# Antibody Fv variants against a Nocardia nuclear transport factor 2 family protein

Target sequence: MNYGKAVTAAEAYLKAIDGDDPQRVVDLFADEFTWEDPVGSEPLSDKTVLHQRYASAAGGIRVIQSGPIRGSHGNAAAAPFEFELRLEALGGPKRVRVVNIFTVNDAGLITSMKAYWSPEDIQDI

Starting Fv: VH: QVQLVESGGGVVQPGRSLRLSCASSGFTSNILYMHWVRQPPGKGLEWVAFILFILNLKYYSDSVKGRFTISRDNSKNTVYLQMNSLRAEDTALYYCARFFGLDKDSGGLHYWGQGTLVTVSS VL: EIVLTQSPSSLSASVQDRVTITCRASQVVNDYLAWFQQKPGKAPKLLIYATTTLFSGVPSRFRGSGSGTDFTLTISSLQPEDFATYYCQQNMSPRQTFGGGTKVDIK

In silico complex, binder last:
Amino acid sequence: MNYGKAVTAAEAYLKAIDGDDPQRVVDLFADEFTWEDPVGSEPLSDKTVLHQRYASAAGGIRVIQSGPIRGSHGNAAAAPFEFELRLEALGGPKRVRVVNIFTVNDAGLITSMKAYWSPEDIQDI
Amino acid sequence: QVQLVESGGGVVQPGRSLRLSCASSGFTSNILYMHWVRQPPGKGLEWVAFILFILNLKYYSDSVKGRFTISRDNSKNTVYLQMNSLRAEDTALYYCARFFGLDKDSGGLHYWGQGTLVTVSS
Amino acid sequence: EIVLTQSPSSLSASVQDRVTITCRASQVVNDYLAWFQQKPGKAPKLLIYATTTLFSGVPSRFRGSGSGTDFTLTISSLQPEDFATYYCQQNMSPRQTFGGGTKVDIK
């Protein structure tokens, strides 16, 4: 059992999205993965598409608060956090609150990310 | 040459449905977002709906929430507005549009289509 | 939802008059405020964005000012082609709402 691998992956994810290098985010994922953001949307499982998704937001995300990341038995962690989001399509800057659930493989690479948020979690700042 | 073309308008009875299409061309990349704006005859502009595809984020005005659905096809060059339970007050010229956001580099590039007329009457 | 209140709803003015149109937001929108011109039968055209920035090709007689919740469009010397309806629009929120419009008639 490795209680720390999923927590470490979640921490690395938050650091990576806080930057403007989408490849740093993509490198945290296993070759086989699912990415669902928000939960209920069409999942992604292609690294090229994932790179395009984060490239569209590169430099526009700043993590402003992270709650305690909780690991458990097994390979998963829950990461509550907030971030500022600046995208032309959204107009002025937003504050977003979200909870991500990560699962990892034995190498500590993300095999599943599920992000929980709704439009009510996006506020103008 | 960037172009937005609306289609699908017509005359329908109250309670019926209609689907509008917004076809885009001339963009160098896939459409990432779109707005629908309507203008009742002789009245002002009313924002209707917004989609940001990469976040699956959709917003609706209170006047249409629960009745209208904005979506995009898999080719990513057409945006739809599905209008259910139509009412007389939905009568308007419907535009699709890309407003500029605050982008210090772009200077406010904006695009509007020509509009498609929806008339809801008995 | 951010409500924009324009005033006046209509006005009449002579060629070369100075025309002032106001827009008040129900909450702070910082400088995320745009002005559009619409002539009958045409789609709206952008005049000003970010409160004060003139869109490319717009004559310098158009000027935007204000901040926060109170904004003004000024036409310093009204021309015959400026007969139109003018709308403010906030783009601080994804719900990018419009003011009610101001119709400018030339006497």

The site on this Nocardia protein centers on the target's stretch from Leu85 to Lys94, flanked by Ser41, Arg53, Ser56 and C-terminal residues including Trp117, Ile122 and Asp124. The starting Fv meets it mainly through heavy-chain CDR-H2, with contributions from CDR-H1, CDR-L1 and CDR-L3. Residues are numbered sequentially along each chain.

All structures and binding changes described here are computational predictions, not laboratory measurements. Each variant is built on and compared with the incumbent, the best design so far.

## 1. Heavy-chain position 54

Valine in place of Ile54 ranks about level with the starting design, which remains the incumbent. Isoleucine in this CDR-H2 position rests against the target's helical Arg53 and Ser56. The shorter valine keeps only Arg53, suggesting that the Ser56 contact contributes little.

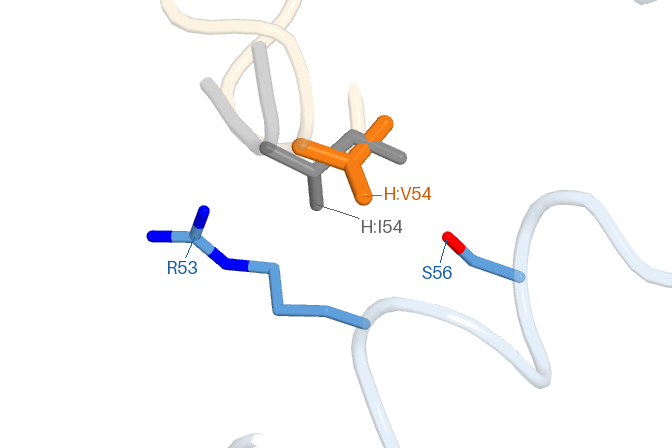
Valine in place of heavy-chain Ile54 near target Arg53 and Ser56, with the old side chain gray, the new one orange and target residues blue. Dashes in these pictures mark polar contacts in a single prediction; some don't hold up in repeat predictions, and the text doesn't count them.

## 2. Light-chain position 92

Phenylalanine in place of Met92 leaves the ranking essentially unchanged and is not retained. Both CDR-L3 residues pack against target Asp124 and hydrogen-bond through their backbone to target Lys94. Either large nonpolar side chain apparently serves.

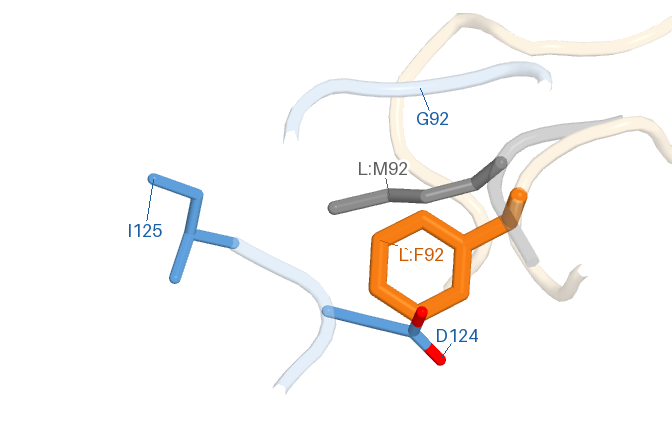
Phenylalanine in place of light-chain Met92, with target Gly92, Asp124 and Ile125.

## 3. Light-chain position 93

With isoleucine in place of Ser93, the variant ranks far worse and is discarded. The CDR-L3 serine only grazes target Leu90, and the variant cannot be placed reliably on the target. A bulky, branched side chain may crowd this spot or distort the loop.

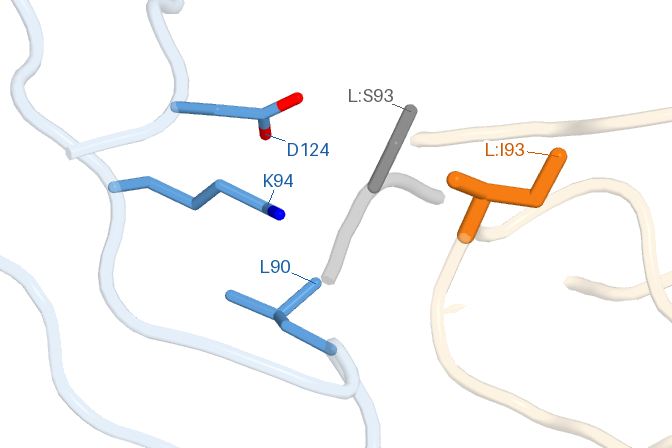
Isoleucine in place of light-chain Ser93, with target Leu90, Lys94 and Asp124.

## 4. Heavy-chain position 55

Asparagine in place of Leu55 ranks far worse and is dropped. The CDR-H2 leucine lies against target Leu85 and Trp117, whereas the variant has no dependable predicted arrangement. Although similar in size, a polar amide probably suits this hydrophobic patch poorly.

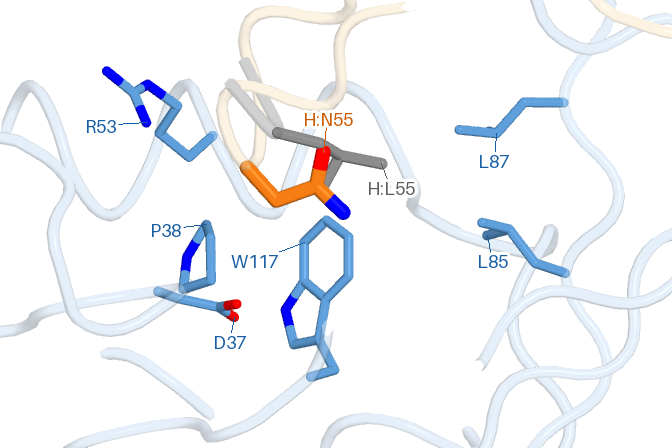
Asparagine in place of heavy-chain Leu55, with target residues including Leu85, Leu87 and Trp117.

## 5. Heavy-chain positions 55 and 56

Methionine in place of Leu55, together with aspartate in place of Asn56, ranks better and becomes the incumbent. Methionine preserves the nonpolar packing on target Leu85 and Trp117, while aspartate sits against target Ser41 as asparagine does. These unchanged partners do not explain the gain, and neither replacement can be credited alone.

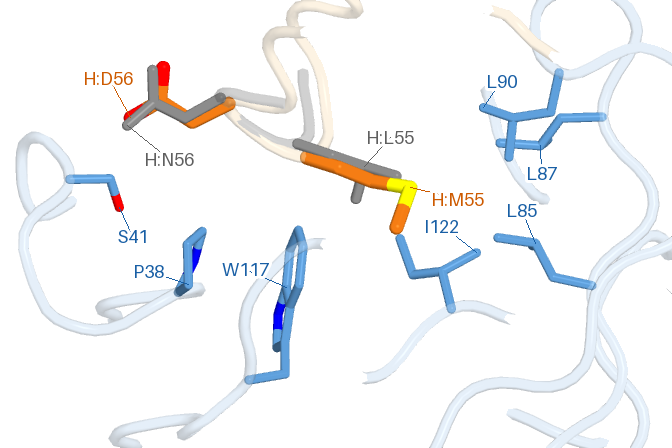
Methionine and aspartate in place of heavy-chain Leu55 and Asn56, with target residues including Ser41, Leu85 and Trp117.

## 6. Heavy-chain position 102

Phenylalanine in place of Leu102 makes no appreciable difference to the ranking, so the incumbent stands. The CDR-H3 leucine packs against target Glu88, Ala89 and Gly91, while the ring merely brushes Glu88 and Gly91. Heavy-chain Leu32 also leaves target Ser56. Close packing at position 102 seems dispensable.

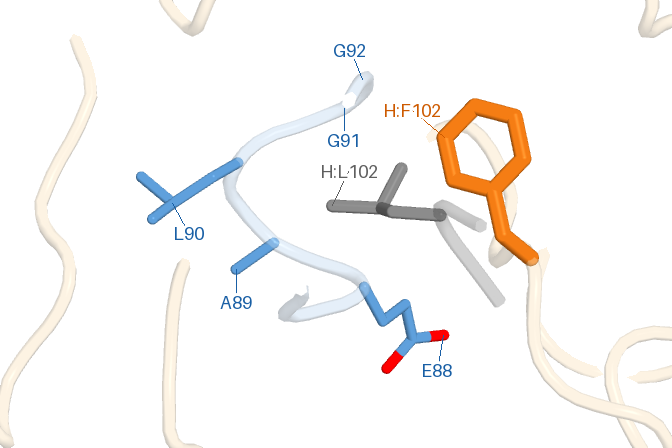
Phenylalanine in place of heavy-chain Leu102, with target Glu88 through Gly92.

## 7. Heavy-chain position 50

The variant with tryptophan in place of Phe50 ranks far worse and is set aside. The CDR-H2 phenylalanine covers target Ala89 and Leu90, but no convincing complex emerges with tryptophan. Its larger ring system probably exceeds the available space.

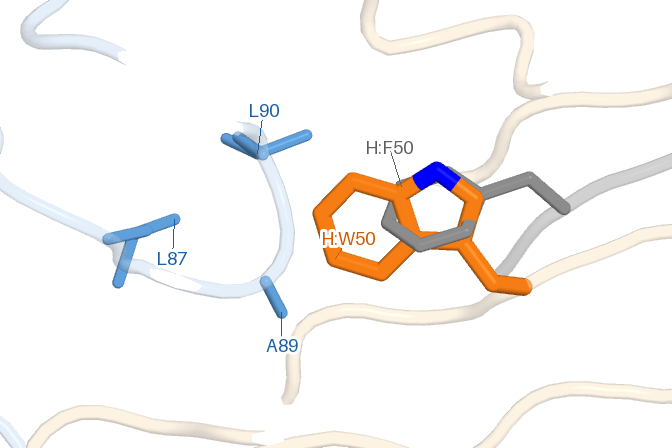
Tryptophan in place of heavy-chain Phe50, with target Leu87, Ala89 and Leu90.

## 8. Heavy-chain position 33 and light-chain position 92

Serine in place of heavy-chain Tyr33 and aspartate in place of light-chain Met92 together rank worse, and neither is kept. Serine scarcely reaches target Ala89, on which the CDR-H1 tyrosine rests. Aspartate gives up methionine's backbone hydrogen bonds to target Gly92 and Lys94 and its packing on Asp124, whose like charge may repel it.

The Fv shifts, with the heavy chain gaining contact with target Leu87 but losing Pro119. Either replacement could be responsible.

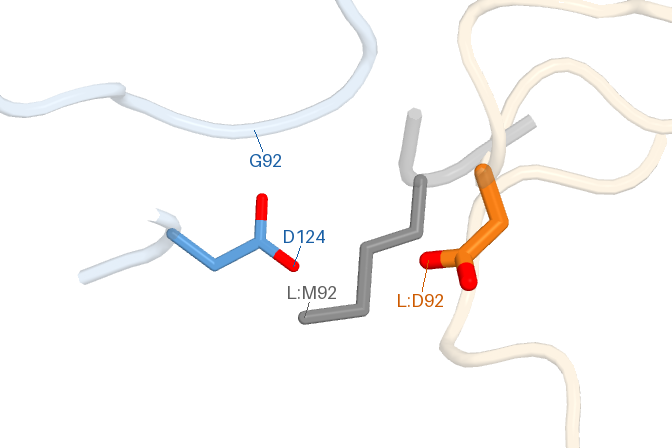
Aspartate in place of light-chain Met92, with target Gly92 and Asp124.

## 9. Heavy-chain position 57

Tyrosine in place of Leu57 ranks far worse, leaving the incumbent unchanged. This CDR-H2 leucine nestles against target Trp117, Pro119 and Ile122, and the variant's placement is uncertain. A longer, rigid side chain with a polar tip likely fits this nonpolar cluster badly.

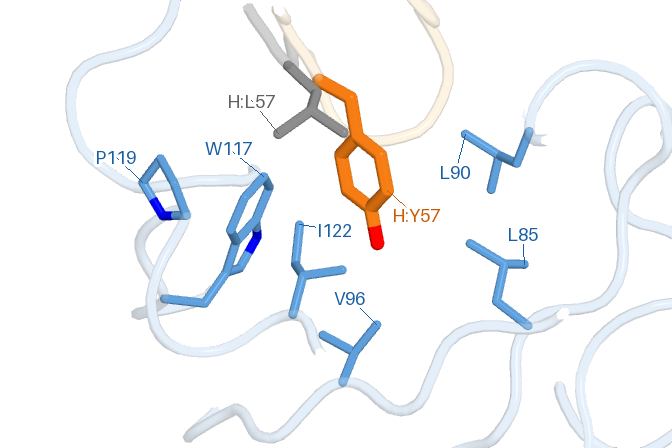
Tyrosine in place of heavy-chain Leu57, with target residues including Trp117, Pro119 and Ile122.

## 10. Heavy-chain position 55

With tyrosine in place of Met55, the ranking holds about steady and methionine stays. Tyrosine keeps target Trp117 and exchanges Leu85 for Pro38. Light-chain Asn30 gains a hydrogen bond to the backbone of target Ile125, while heavy-chain Leu32 and Asp56 lose target Ser56 and Ser41, respectively. Position 55 appears to accept varied shapes, provided they offer substantial nonpolar surface.

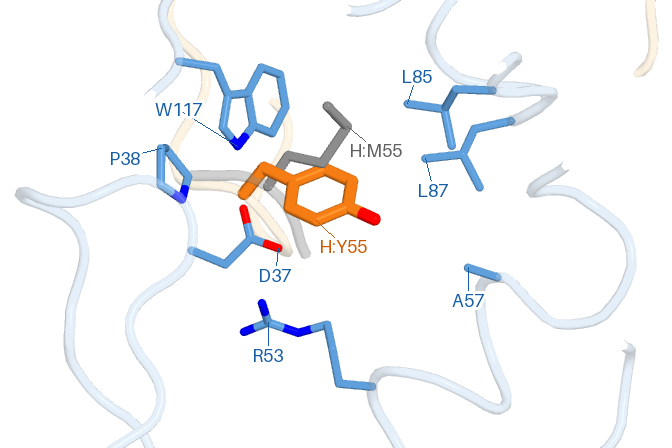
Tyrosine in place of heavy-chain Met55, with target residues including Pro38, Leu85 and Trp117.

## 11. Heavy-chain position 33 and light-chain position 32

Serine in place of heavy-chain Tyr33, combined with asparagine in place of light-chain Tyr32, ranks far worse and is rejected. Serine again makes only glancing contact with target Ala89. The CDR-L1 tyrosine lies on target Gly92 and Pro93, whereas asparagine just skims Gly91 and Gly92. Heavy-chain contacts also rearrange, gaining target Leu87 and losing Pro119.

Broad rings plausibly cover these small target residues better than short polar groups do, although neither replacement is tested alone.

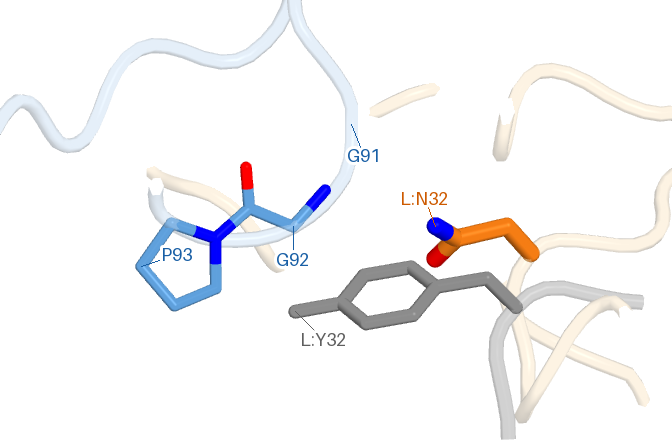
Asparagine in place of light-chain Tyr32, with target Gly91, Gly92 and Pro93.

## 12. Heavy-chain positions 32 and 101

Arginine in place of Leu32 and serine in place of Gly101 rank about even with the incumbent and are not adopted. The CDR-H1 leucine touches target Ser56, and the CDR-H3 glycine lightly meets target Glu88. Neither new residue holds a stable contact, and heavy-chain Ile54 also loses Ser56, again suggesting that this edge of the site matters little.

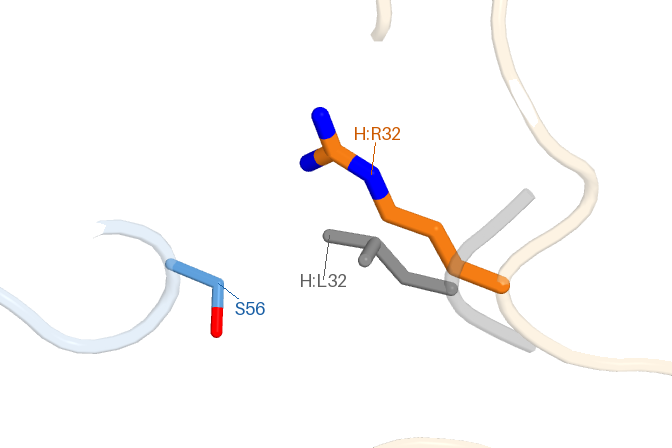
Arginine in place of heavy-chain Leu32, with target Ser56.

## 13. Heavy-chain position 102

Lysine in place of Leu102 ranks better, making this variant the incumbent. Leucine's packing on target Glu88, Ala89 and Gly91 disappears, and lysine finds no lasting partner. Light-chain Tyr32 gains target Gly91, while heavy-chain Leu32 loses target Ser56. The contacts offer no clear explanation. Lysine may tolerate solvent better than leucine or phenylalanine, or feel a distant attraction to Glu88.

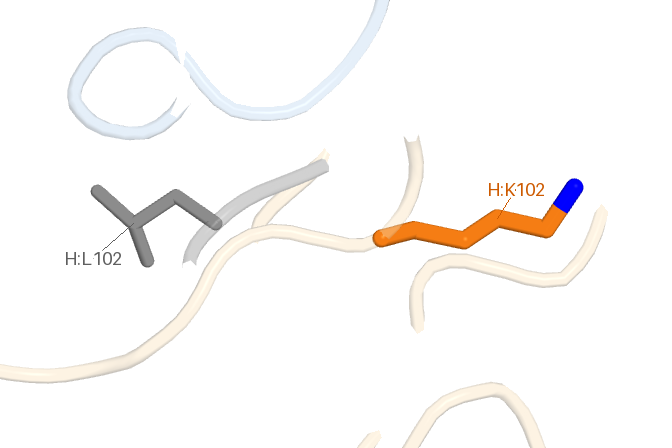
Lysine in place of heavy-chain Leu102, with the old binder overlaid on the new pose and no target residue near enough to draw.

## 14. Light-chain position 92

The variant with arginine in place of Met92 ranks worse and is not carried forward. The backbone hydrogen bond to target Lys94 persists, and arginine adds one to the backbone of target Ile125. However, packing on target Asp124 is lost and no salt bridge replaces it. Since methionine and phenylalanine both pack there, nonpolar contact seems more useful than charge.

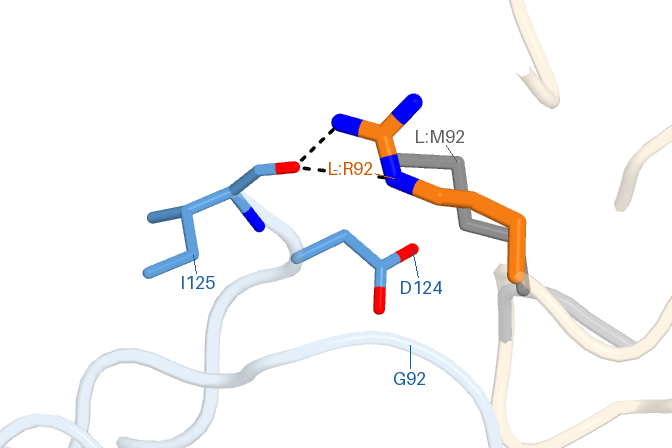
Arginine in place of light-chain Met92, with target Gly92, Asp124 and Ile125.

## 15. Heavy-chain position 99

Proline in place of Phe99 ranks worse, so phenylalanine remains. Proline packs against target Glu88, which phenylalanine hardly touches, and heavy-chain Gly101 gains a backbone hydrogen bond to the same residue. These added contacts do not account for the decline. Proline may constrain CDR-H3 unfavorably or remove support within the Fv.

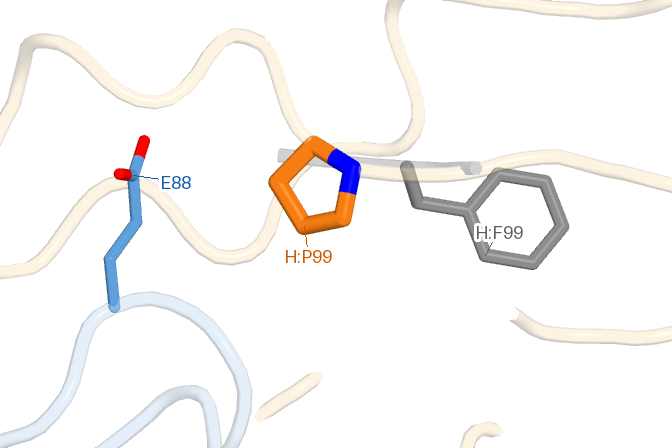
Proline in place of heavy-chain Phe99, with target Glu88.

## 16. Light-chain position 96

Leucine in place of Gln96 ranks better and joins the incumbent. Neither CDR-L3 residue contacts the target consistently, so any benefit is probably indirect. This part of the loop commonly faces the heavy chain, where a nonpolar side chain could steady the binding surface.

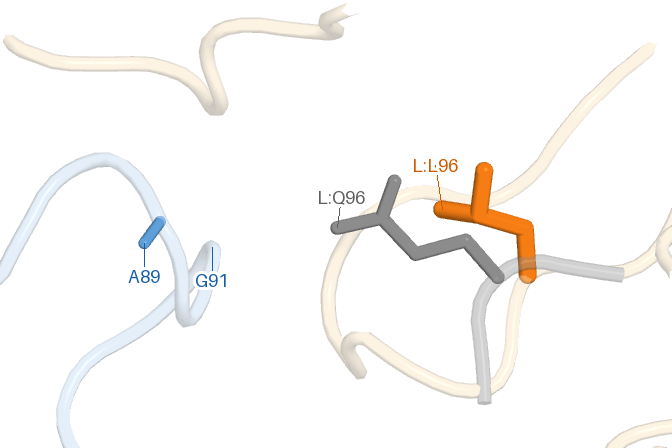
Leucine in place of light-chain Gln96, with target Ala89 and Gly91.

## Final design and target preferences

Final Fv: VH: QVQLVESGGGVVQPGRSLRLSCASSGFTSNILYMHWVRQPPGKGLEWVAFILFIMDLKYYSDSVKGRFTISRDNSKNTVYLQMNSLRAEDTALYYCARFFGKDKDSGGLHYWGQGTLVTVSS VL: EIVLTQSPSSLSASVQDRVTITCRASQVVNDYLAWFQQKPGKAPKLLIYATTTLFSGVPSRFRGSGSGTDFTLTISSLQPEDFATYYCQQNMSPRLTFGGGTKVDIK

The best design carries heavy-chain Met55, Asp56 and Lys102 and light-chain Leu96. It ranks far better than the starting Fv, and its interface is predicted with confidence.

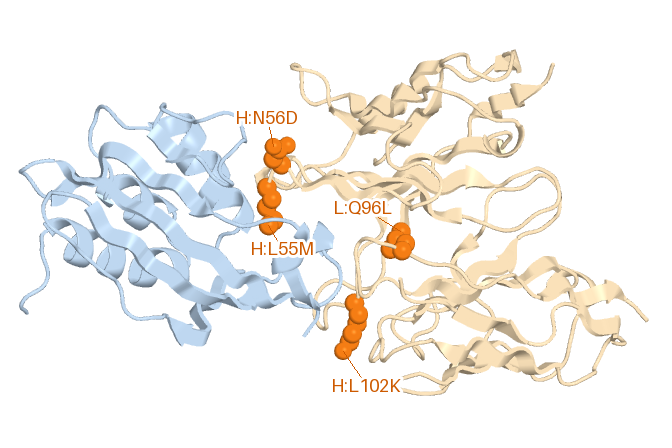
The final complex, with the target pale blue, the binder pale orange and side chains that differ from the start as orange spheres.

The predictions favor nonpolar coverage of two target regions. Around Leu85, Trp117, Pro119 and Ile122, they favor a sizeable hydrophobic residue at heavy-chain 55 and leucine at heavy-chain 57. Over target Ala89 through Pro93, they favor keeping heavy-chain Phe50 and, on evidence from paired replacements only, heavy-chain Tyr33 and light-chain Tyr32. Light-chain 92 suits methionine or phenylalanine, packing on target Asp124 while its backbone bonds to Lys94.

In the final model, heavy-chain Phe100 and Ser106 also engage target Glu88, though neither is varied. Heavy-chain Lys102 and light-chain Leu96 are favored despite lacking steady contact when introduced, and contact with target Ser56 looks optional.

The predictions argue against larger side chains at heavy-chain 50 and 57 or light-chain 93, a small polar residue at heavy-chain 55, charge at light-chain 92, and proline at heavy-chain 99.